The target was an acyl-CoA dehydrogenase from a Myxococcales bacterium, and the sequence used may be a single domain of it. The site was a mostly helical surface, with acidic side chains beside a hydrophobic patch. The binder was a nanobody, numbered sequentially along its chain rather than by an antibody scheme. All structures, and all verdicts on binding, came from computation rather than measurement.

Target sequence: MSSEHDISPLARRCERLADDLLIIASESPALDAPPQVVALYGKLREAVAERTGEAPLFAVPRFGAGGGGTYGELALFAGQLAEVSATHAPG

Starting nanobody: QVQLQESGGGLVQAGGSLRLSCAASGSRRSFTRQGWYRQAPGKQRELVAVIKKQYALYADSVKGRFTISRDNAKNTVYLQMDSLRPEDTAVYYCNAKHRPYSPNRYWGQGTQVTVSS

Modelled complex:
Amino acid sequence: MSSEHDISPLARRCERLADDLLIIASESPALDAPPQVVALYGKLREAVAERTGEAPLFAVPRFGAGGGGTYGELALFAGQLAEVSATHAPG
Amino acid sequence: QVQLQESGGGLVQAGGSLRLSCAASGSRRSFTRQGWYRQAPGKQRELVAVIKKQYALYADSVKGRFTISRDNAKNTVYLQMDSLRPEDTAVYYCNAKHRPYSPNRYWGQGTQVTVSS
């Protein structure tokens, strides 16, 4: 039973991250995101993957200290993650 | 009821150009975020470009070749696609969102882009 007020907390968290990162990236796209922001992205990505499996996330990479981590990169990937979370609502 | 309608797709040779349009109807509210996604056969839908106000983000695979833009007076978002490659072949969808932080969004029905070698 879902309504706008009952939308999954995971989907809301993914959407908030995507919107916040887009705002930050609009001003500082090449600046490296802080480790805690990268970690939040990673936690949300894995939570979504537990629900959907990996196939819908082929364009939403895992990354950390060695792979992409600018605000521009995270905004792009968080946008895709939010899209997967919003459209994949299997019971 | 909001409806998004994509247009401008078609068949084009590699190296060619297309301009996609996404016109919104049924809403008097402006959108806070609009974007283009694509889905190739057998693949998952992926983000191509997104625009918020004047800021645009692009997937790495299309940077330098595609340009997203918006005409607020016409409530229309565009995707200019230059230097097209066969791997750009996909159904292209636009989407739009009125409110920040909400997962509610509208999708168009898609327009086919086919790039032949």

The first step, Arg105Ser, replaced a CDR3 arginine that formed salt bridges with the target's Glu15 and Glu83. With this replacement, the binder was predicted to hold the target less firmly. Serine kept no steady contact, probably because it lacked the length and charge to engage the glutamates.

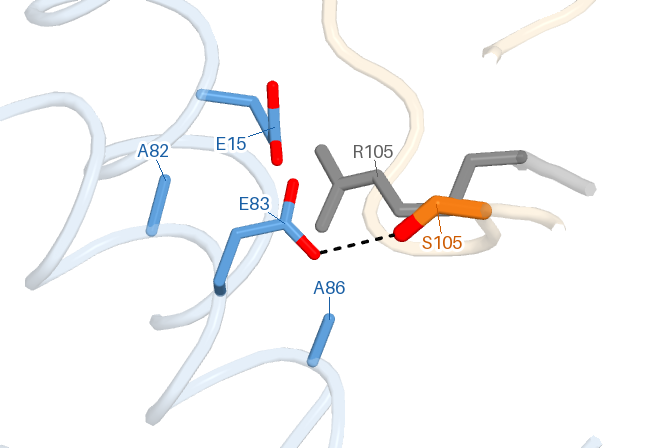
Arg105Ser near target Glu15 and Glu83, with the old side chain gray, the new one orange and target residues blue. The close-ups each come from a single predicted structure, whose polar contacts are dashed; a bond that most other predictions lack is treated as absent in the text.

Pro103Phe changed a CDR3 proline that rested against target Ile7. This variant's predicted binding was stronger than that of the running best, and it was carried forward. Phenylalanine lay against target Ala11, Glu15 and Ala86, and binder Arg45 gained a salt bridge to target Glu83. The larger side chain probably covered nonpolar surface beyond proline's reach.

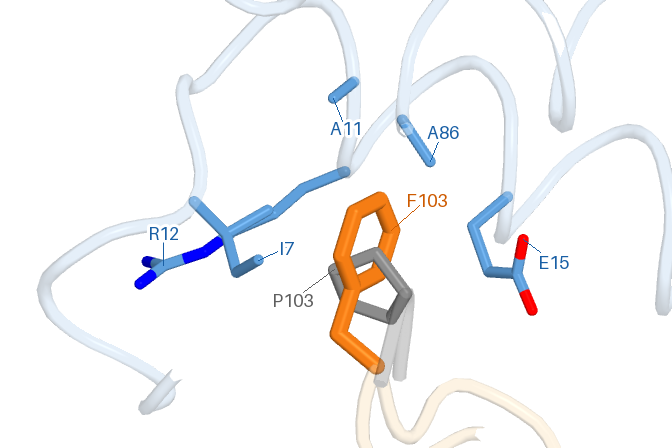
Pro103Phe with target Ile7, Ala11, Glu15 and Ala86.

Tyr55Glu replaced a CDR2 tyrosine touching target Leu22, Ala25, Ser26 and Pro29. Calculations indicated that it strongly disfavored complex formation. Glutamate kept only Ser26, and the binder's Arg45 salt bridge was lost. A carboxylate was likely a poor match for this largely nonpolar patch.

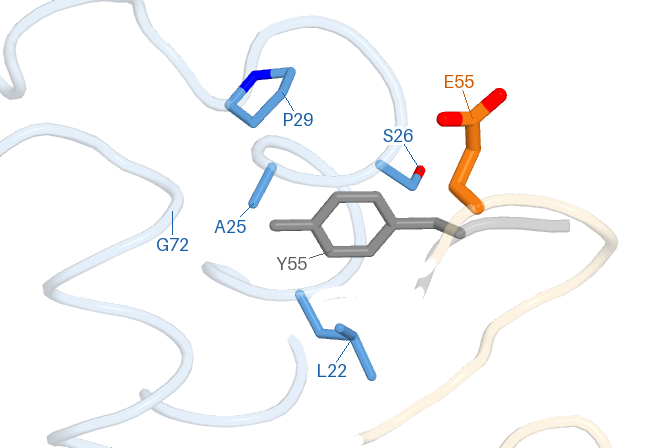
Tyr55Glu with target Leu22, Ala25, Ser26 and Pro29.

Lys97Arg altered a CDR3 lysine that paired with target Glu15 and Asp19. Predicted binding got worse. Arginine retained the salt bridge to Glu15 but not to Asp19, which suggested that its bulkier tip fitted less well between the acids despite carrying the same charge.

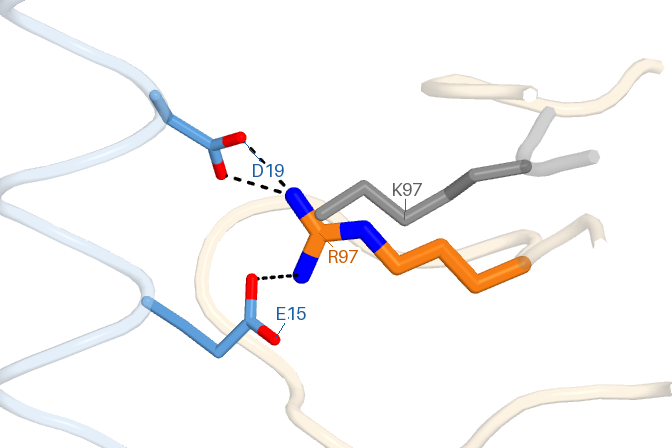
Lys97Arg with target Glu15 and Asp19.

Arg105Asn put a neutral amide in place of the arginine bridging target Glu15 and Glu83. The change was predicted to hurt binding badly. The complex could not be modelled reliably, so there were no contacts to inspect, but the missing positive charge was a plausible cause.

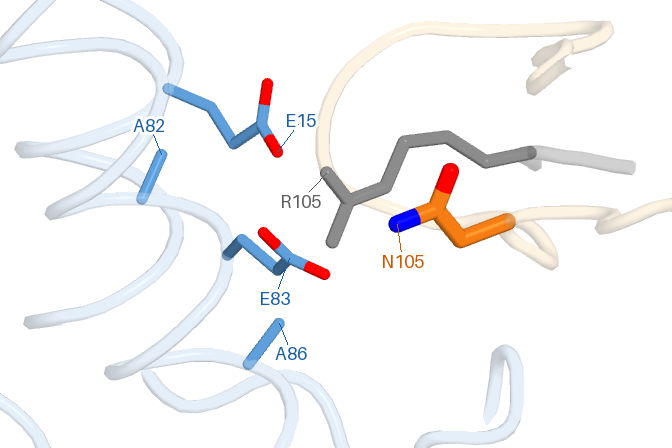
Arg105Asn with target Glu15 and Glu83.

Tyr101Ser removed a CDR3 ring that lay against target Arg16, Asp19 and Asp20. The tyrosine also made a backbone hydrogen bond with Asp19 and a hydrogen bond with Asp20. With serine, the modelled binder held the target less firmly. The binder shifted and serine only grazed target Arg12, suggesting that tyrosine had anchored the loop.

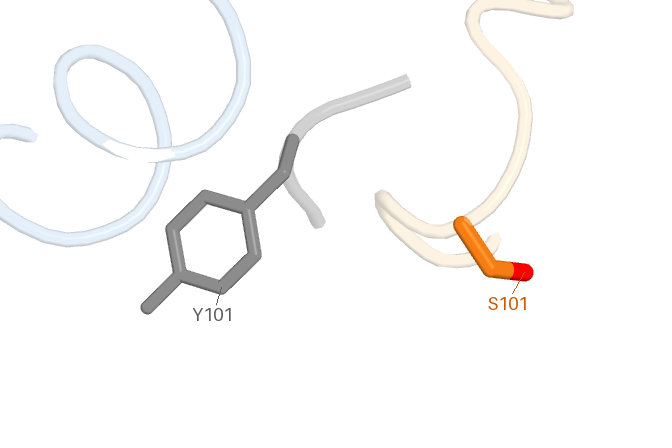
Tyr101Ser, with the old binder superimposed on the new pose.

Ser102His changed a CDR3 residue that only brushed target Glu15. The variant's predicted binding was far weaker than that of the running best. Histidine made the same faint contact, while binder Tyr101 stopped resting against target Asp20 and the Arg45 salt bridge disappeared. The ring may have disturbed the loop, though the contacts hardly explained so large a drop.

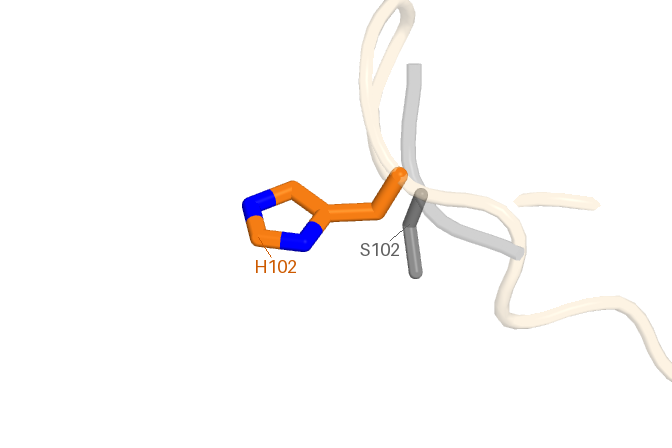
Close-up of Ser102His on the binder.

Tyr101Arg placed a positive charge where tyrosine had engaged target Arg16, Asp19 and Asp20. In the calculations, this disfavored complex formation. The binder again shifted, leaving arginine in marginal contact with target Arg12 and paired with neither aspartate. Opposite charge was apparently no substitute for tyrosine's shape and hydrogen bonding.

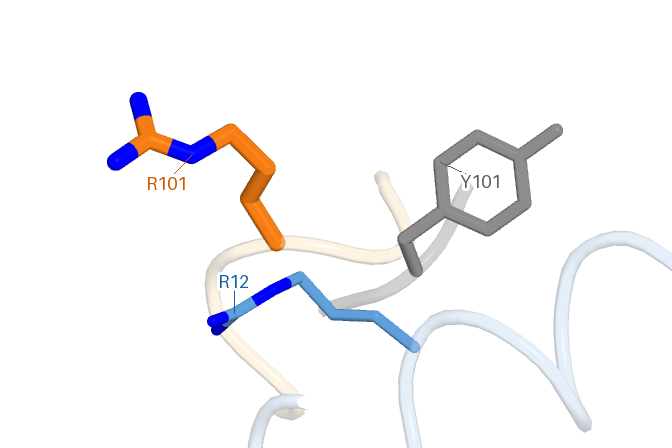
Tyr101Arg with target Arg12, the old binder superimposed on the new pose.

Tyr55Leu returned to the tyrosine covering target Leu22, Ala25, Ser26 and Pro29. Predicted binding got better, and this became the running best. Leucine kept all but Leu22. Binder Lys43, Leu47 and Leu57 gained contacts with target Phe58, Leu76 and Gly72 respectively, although the Arg45 salt bridge was lost. A side chain without a polar tip may have let this face settle more snugly.

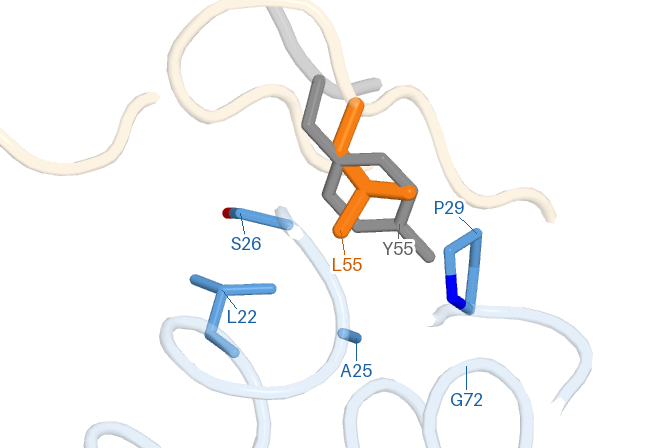
Tyr55Leu with target Leu22, Ala25, Ser26 and Pro29.

Val50Gln replaced a CDR2 valine touching target Leu22. The change hurt predicted binding. Glutamine still touched Leu22, and binder Arg33 gained a salt bridge to target Glu83, but binder Lys43 lost target Phe58. Placing a polar amide in hydrophobic surroundings probably cost more than it returned.

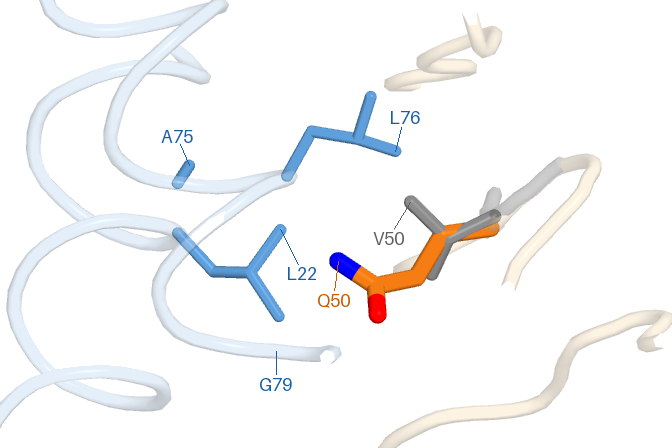
Val50Gln with target Leu22, Ala75, Leu76 and Gly79.

Leu55Phe put a ring where leucine met target Ala25, Ser26 and Pro29. With it, the binder was predicted to hold the target about as firmly, and leucine was retained. Phenylalanine added target Leu22 to those contacts without clear benefit. Hydrophobic character therefore seemed to matter more here than size.

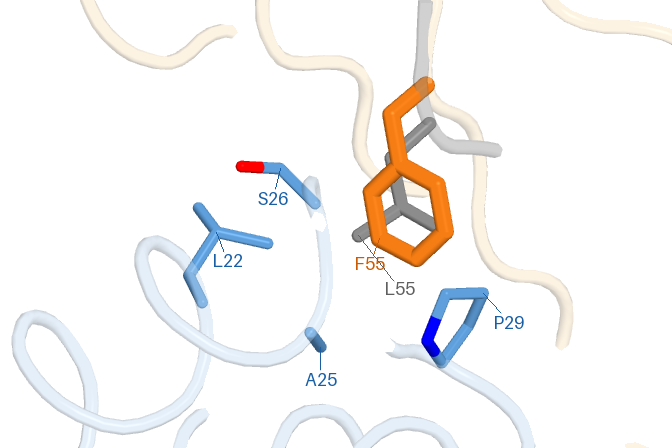
Leu55Phe with target Leu22, Ala25, Ser26 and Pro29.

Phe103Met replaced the ring that by then lay against target Ala11, Arg12 and Glu15. This variant's computed binding was stronger than that of the running best, and methionine was kept. It preserved those contacts and also reached target Ile7. Its flexible chain probably followed the surface better than a rigid ring.

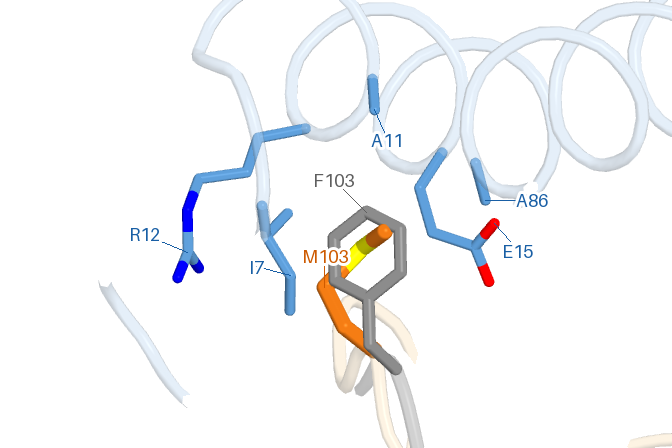
Phe103Met with target Ile7, Ala11, Arg12 and Glu15.

The next step combined Tyr58Pro in CDR2 with Tyr106Arg in CDR3, where the tyrosines only grazed target Leu76 and Met1 respectively. Calculations indicated that the pair favored complex formation, and both were carried forward. Proline still just brushed Leu76, and arginine had no steady partner. Elsewhere, binder Gln44 gained contact with target Val84 and a hydrogen bond to target Thr87. The effect appeared indirect and could not be assigned to either replacement alone.

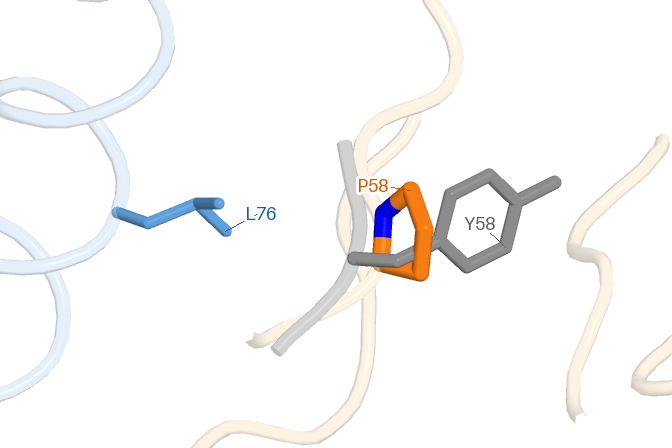
Tyr58Pro with target Leu76.

Tyr101Leu and Ser102Gln together replaced the tyrosine at target Arg16, Asp19 and Asp20 and the serine near target Glu15. Predicted binding got much worse, and no dependable arrangement of the complex emerged. Both positions had proved sensitive before, so either replacement could have been responsible.

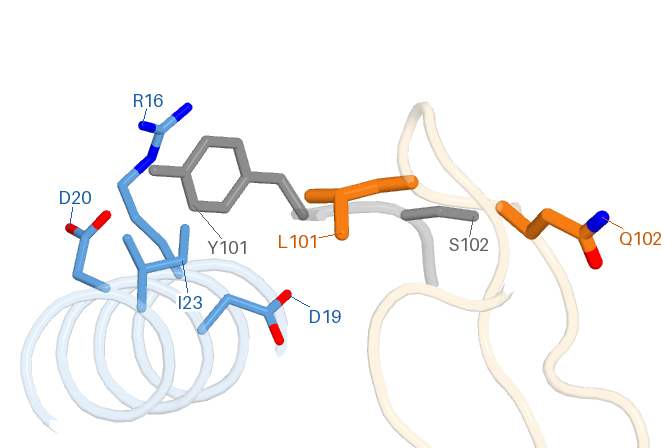
Tyr101Leu and Ser102Gln superimposed on the earlier pose, with target Arg16, Asp19, Asp20 and Ile23.

Tyr101Ile changed only the tyrosine that was hydrogen-bonded to target Asp19 and Asp20. The change was computed to hurt binding severely, and the binder could not be placed with confidence. Taken with the serine and arginine variants, this suggested that the position needed a flat ring with a polar tip, which hydrophobic bulk alone could not replace.

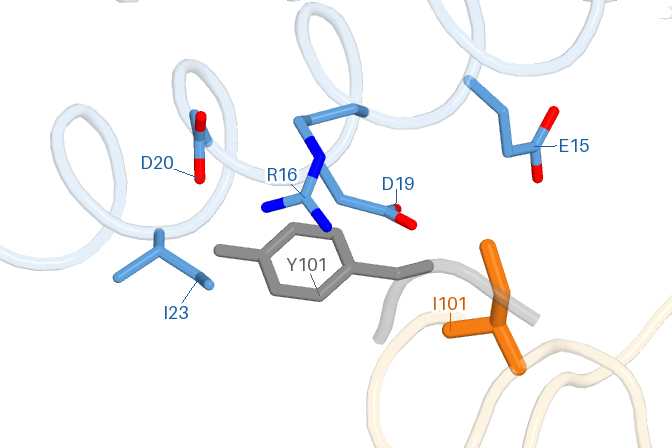
Tyr101Ile superimposed on the earlier pose, with target Arg16, Asp19 and Asp20.

Leu57Glu and Met103Tyr came in one step. The CDR2 leucine had touched target Gly72 and Leu76, and the methionine target Ala11, Arg12 and Glu15. With both replacements, the binder was predicted to hold the target far less firmly, and its placement was uncertain. Each brought a polar group to a hydrophobic contact, but their effects could not be separated.

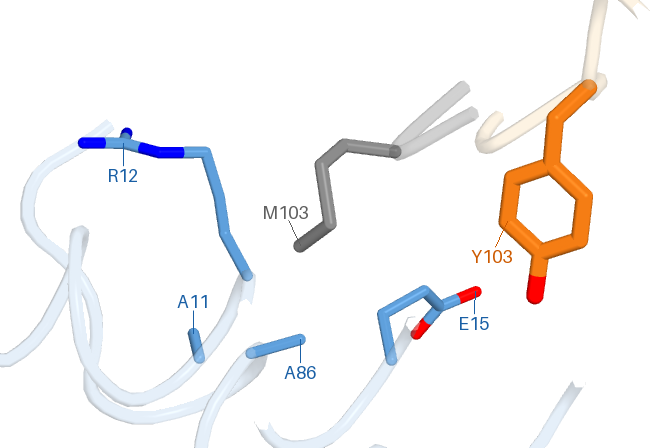
Met103Tyr superimposed on the earlier pose, with target Ala11, Arg12, Glu15 and Ala86.

Leu57His altered just the leucine at target Gly72 and Leu76. The variant's predicted binding was far weaker than that of the running best. Histidine kept only Leu76, while binder Lys43 lost target Phe58 and binder Gln44 lost its hydrogen bond to target Thr87. The polar ring probably fitted poorly and displaced the framework.

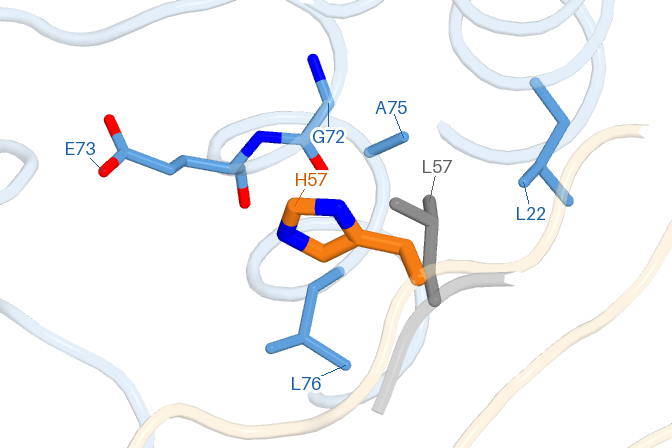
Leu57His with target Leu22, Gly72, Ala75 and Leu76.

Arg105Gly removed the side chain that paired with target Glu15 and Glu83. Calculations indicated that this strongly disfavored complex formation, and they yielded no trustworthy binding mode. As with serine and asparagine, loss of the salt bridges was the likely reason.

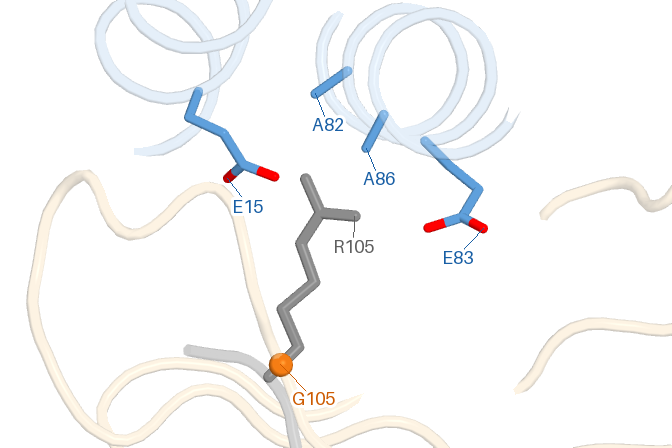
Arg105Gly with target Glu15 and Glu83.

Lys52Ile replaced a CDR2 lysine lying along target Leu22 and Ile23. Predicted binding got worse. Isoleucine kept Leu22 but lost Ile23, so lysine's reach probably counted for more than added hydrophobicity.

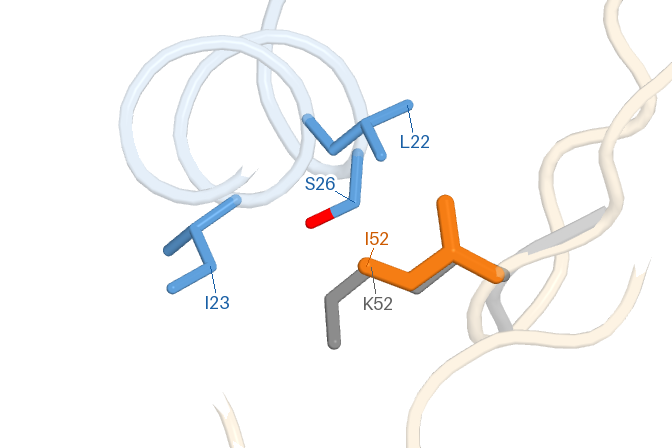
Lys52Ile with target Leu22, Ile23 and Ser26.

The best design overall carried Tyr55Leu, Tyr58Pro, Pro103Met and Tyr106Arg. Its predicted binding was far stronger than that of the starting nanobody, and its interface was modelled with confidence.

Final nanobody: QVQLQESGGGLVQAGGSLRLSCAASGSRRSFTRQGWYRQAPGKQRELVAVIKKQLALPADSVKGRFTISRDNAKNTVYLQMDSLRPEDTAVYYCNAKHRPYSMNRRWGQGTQVTVSS

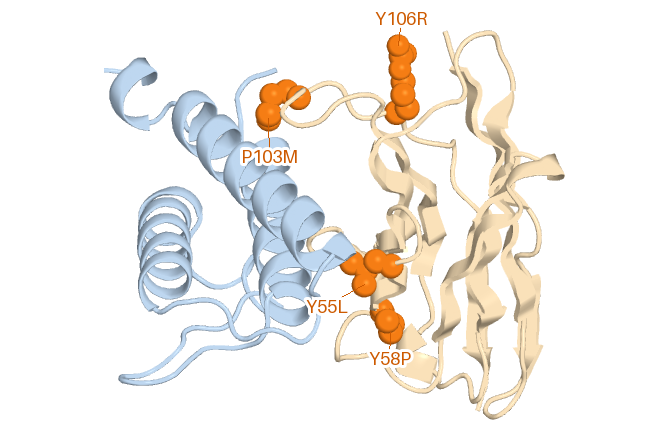
The final complex, with the target pale blue, the binder pale orange and side chains that differ from the start shown as orange spheres.

Against the target's acidic residues, the predictions favored binder Arg105 bridging Glu15 and Glu83, binder Lys97 bridging Glu15 and Asp19, and binder Tyr101 hydrogen-bonding to Asp19 and Asp20. Every replacement tried at these positions lowered predicted binding, even lysine to arginine.

Against the less polar surface, they favored valine at binder position 50, leucine or phenylalanine at 55, leucine at 57 and flexible methionine at 103, with a long lysine at 52 reaching target Ile23. Binder framework residues 43 to 47 also contributed, including a backbone hydrogen bond from each of Arg45 and Leu47 to target Gln80, but were never varied. Pro58 and Arg106 in the binder were supported only as a pair. The predictions argued against charged or polar replacements at binder positions 50, 55 and 57, and against enlarging binder Ser102, even though it made almost no contact.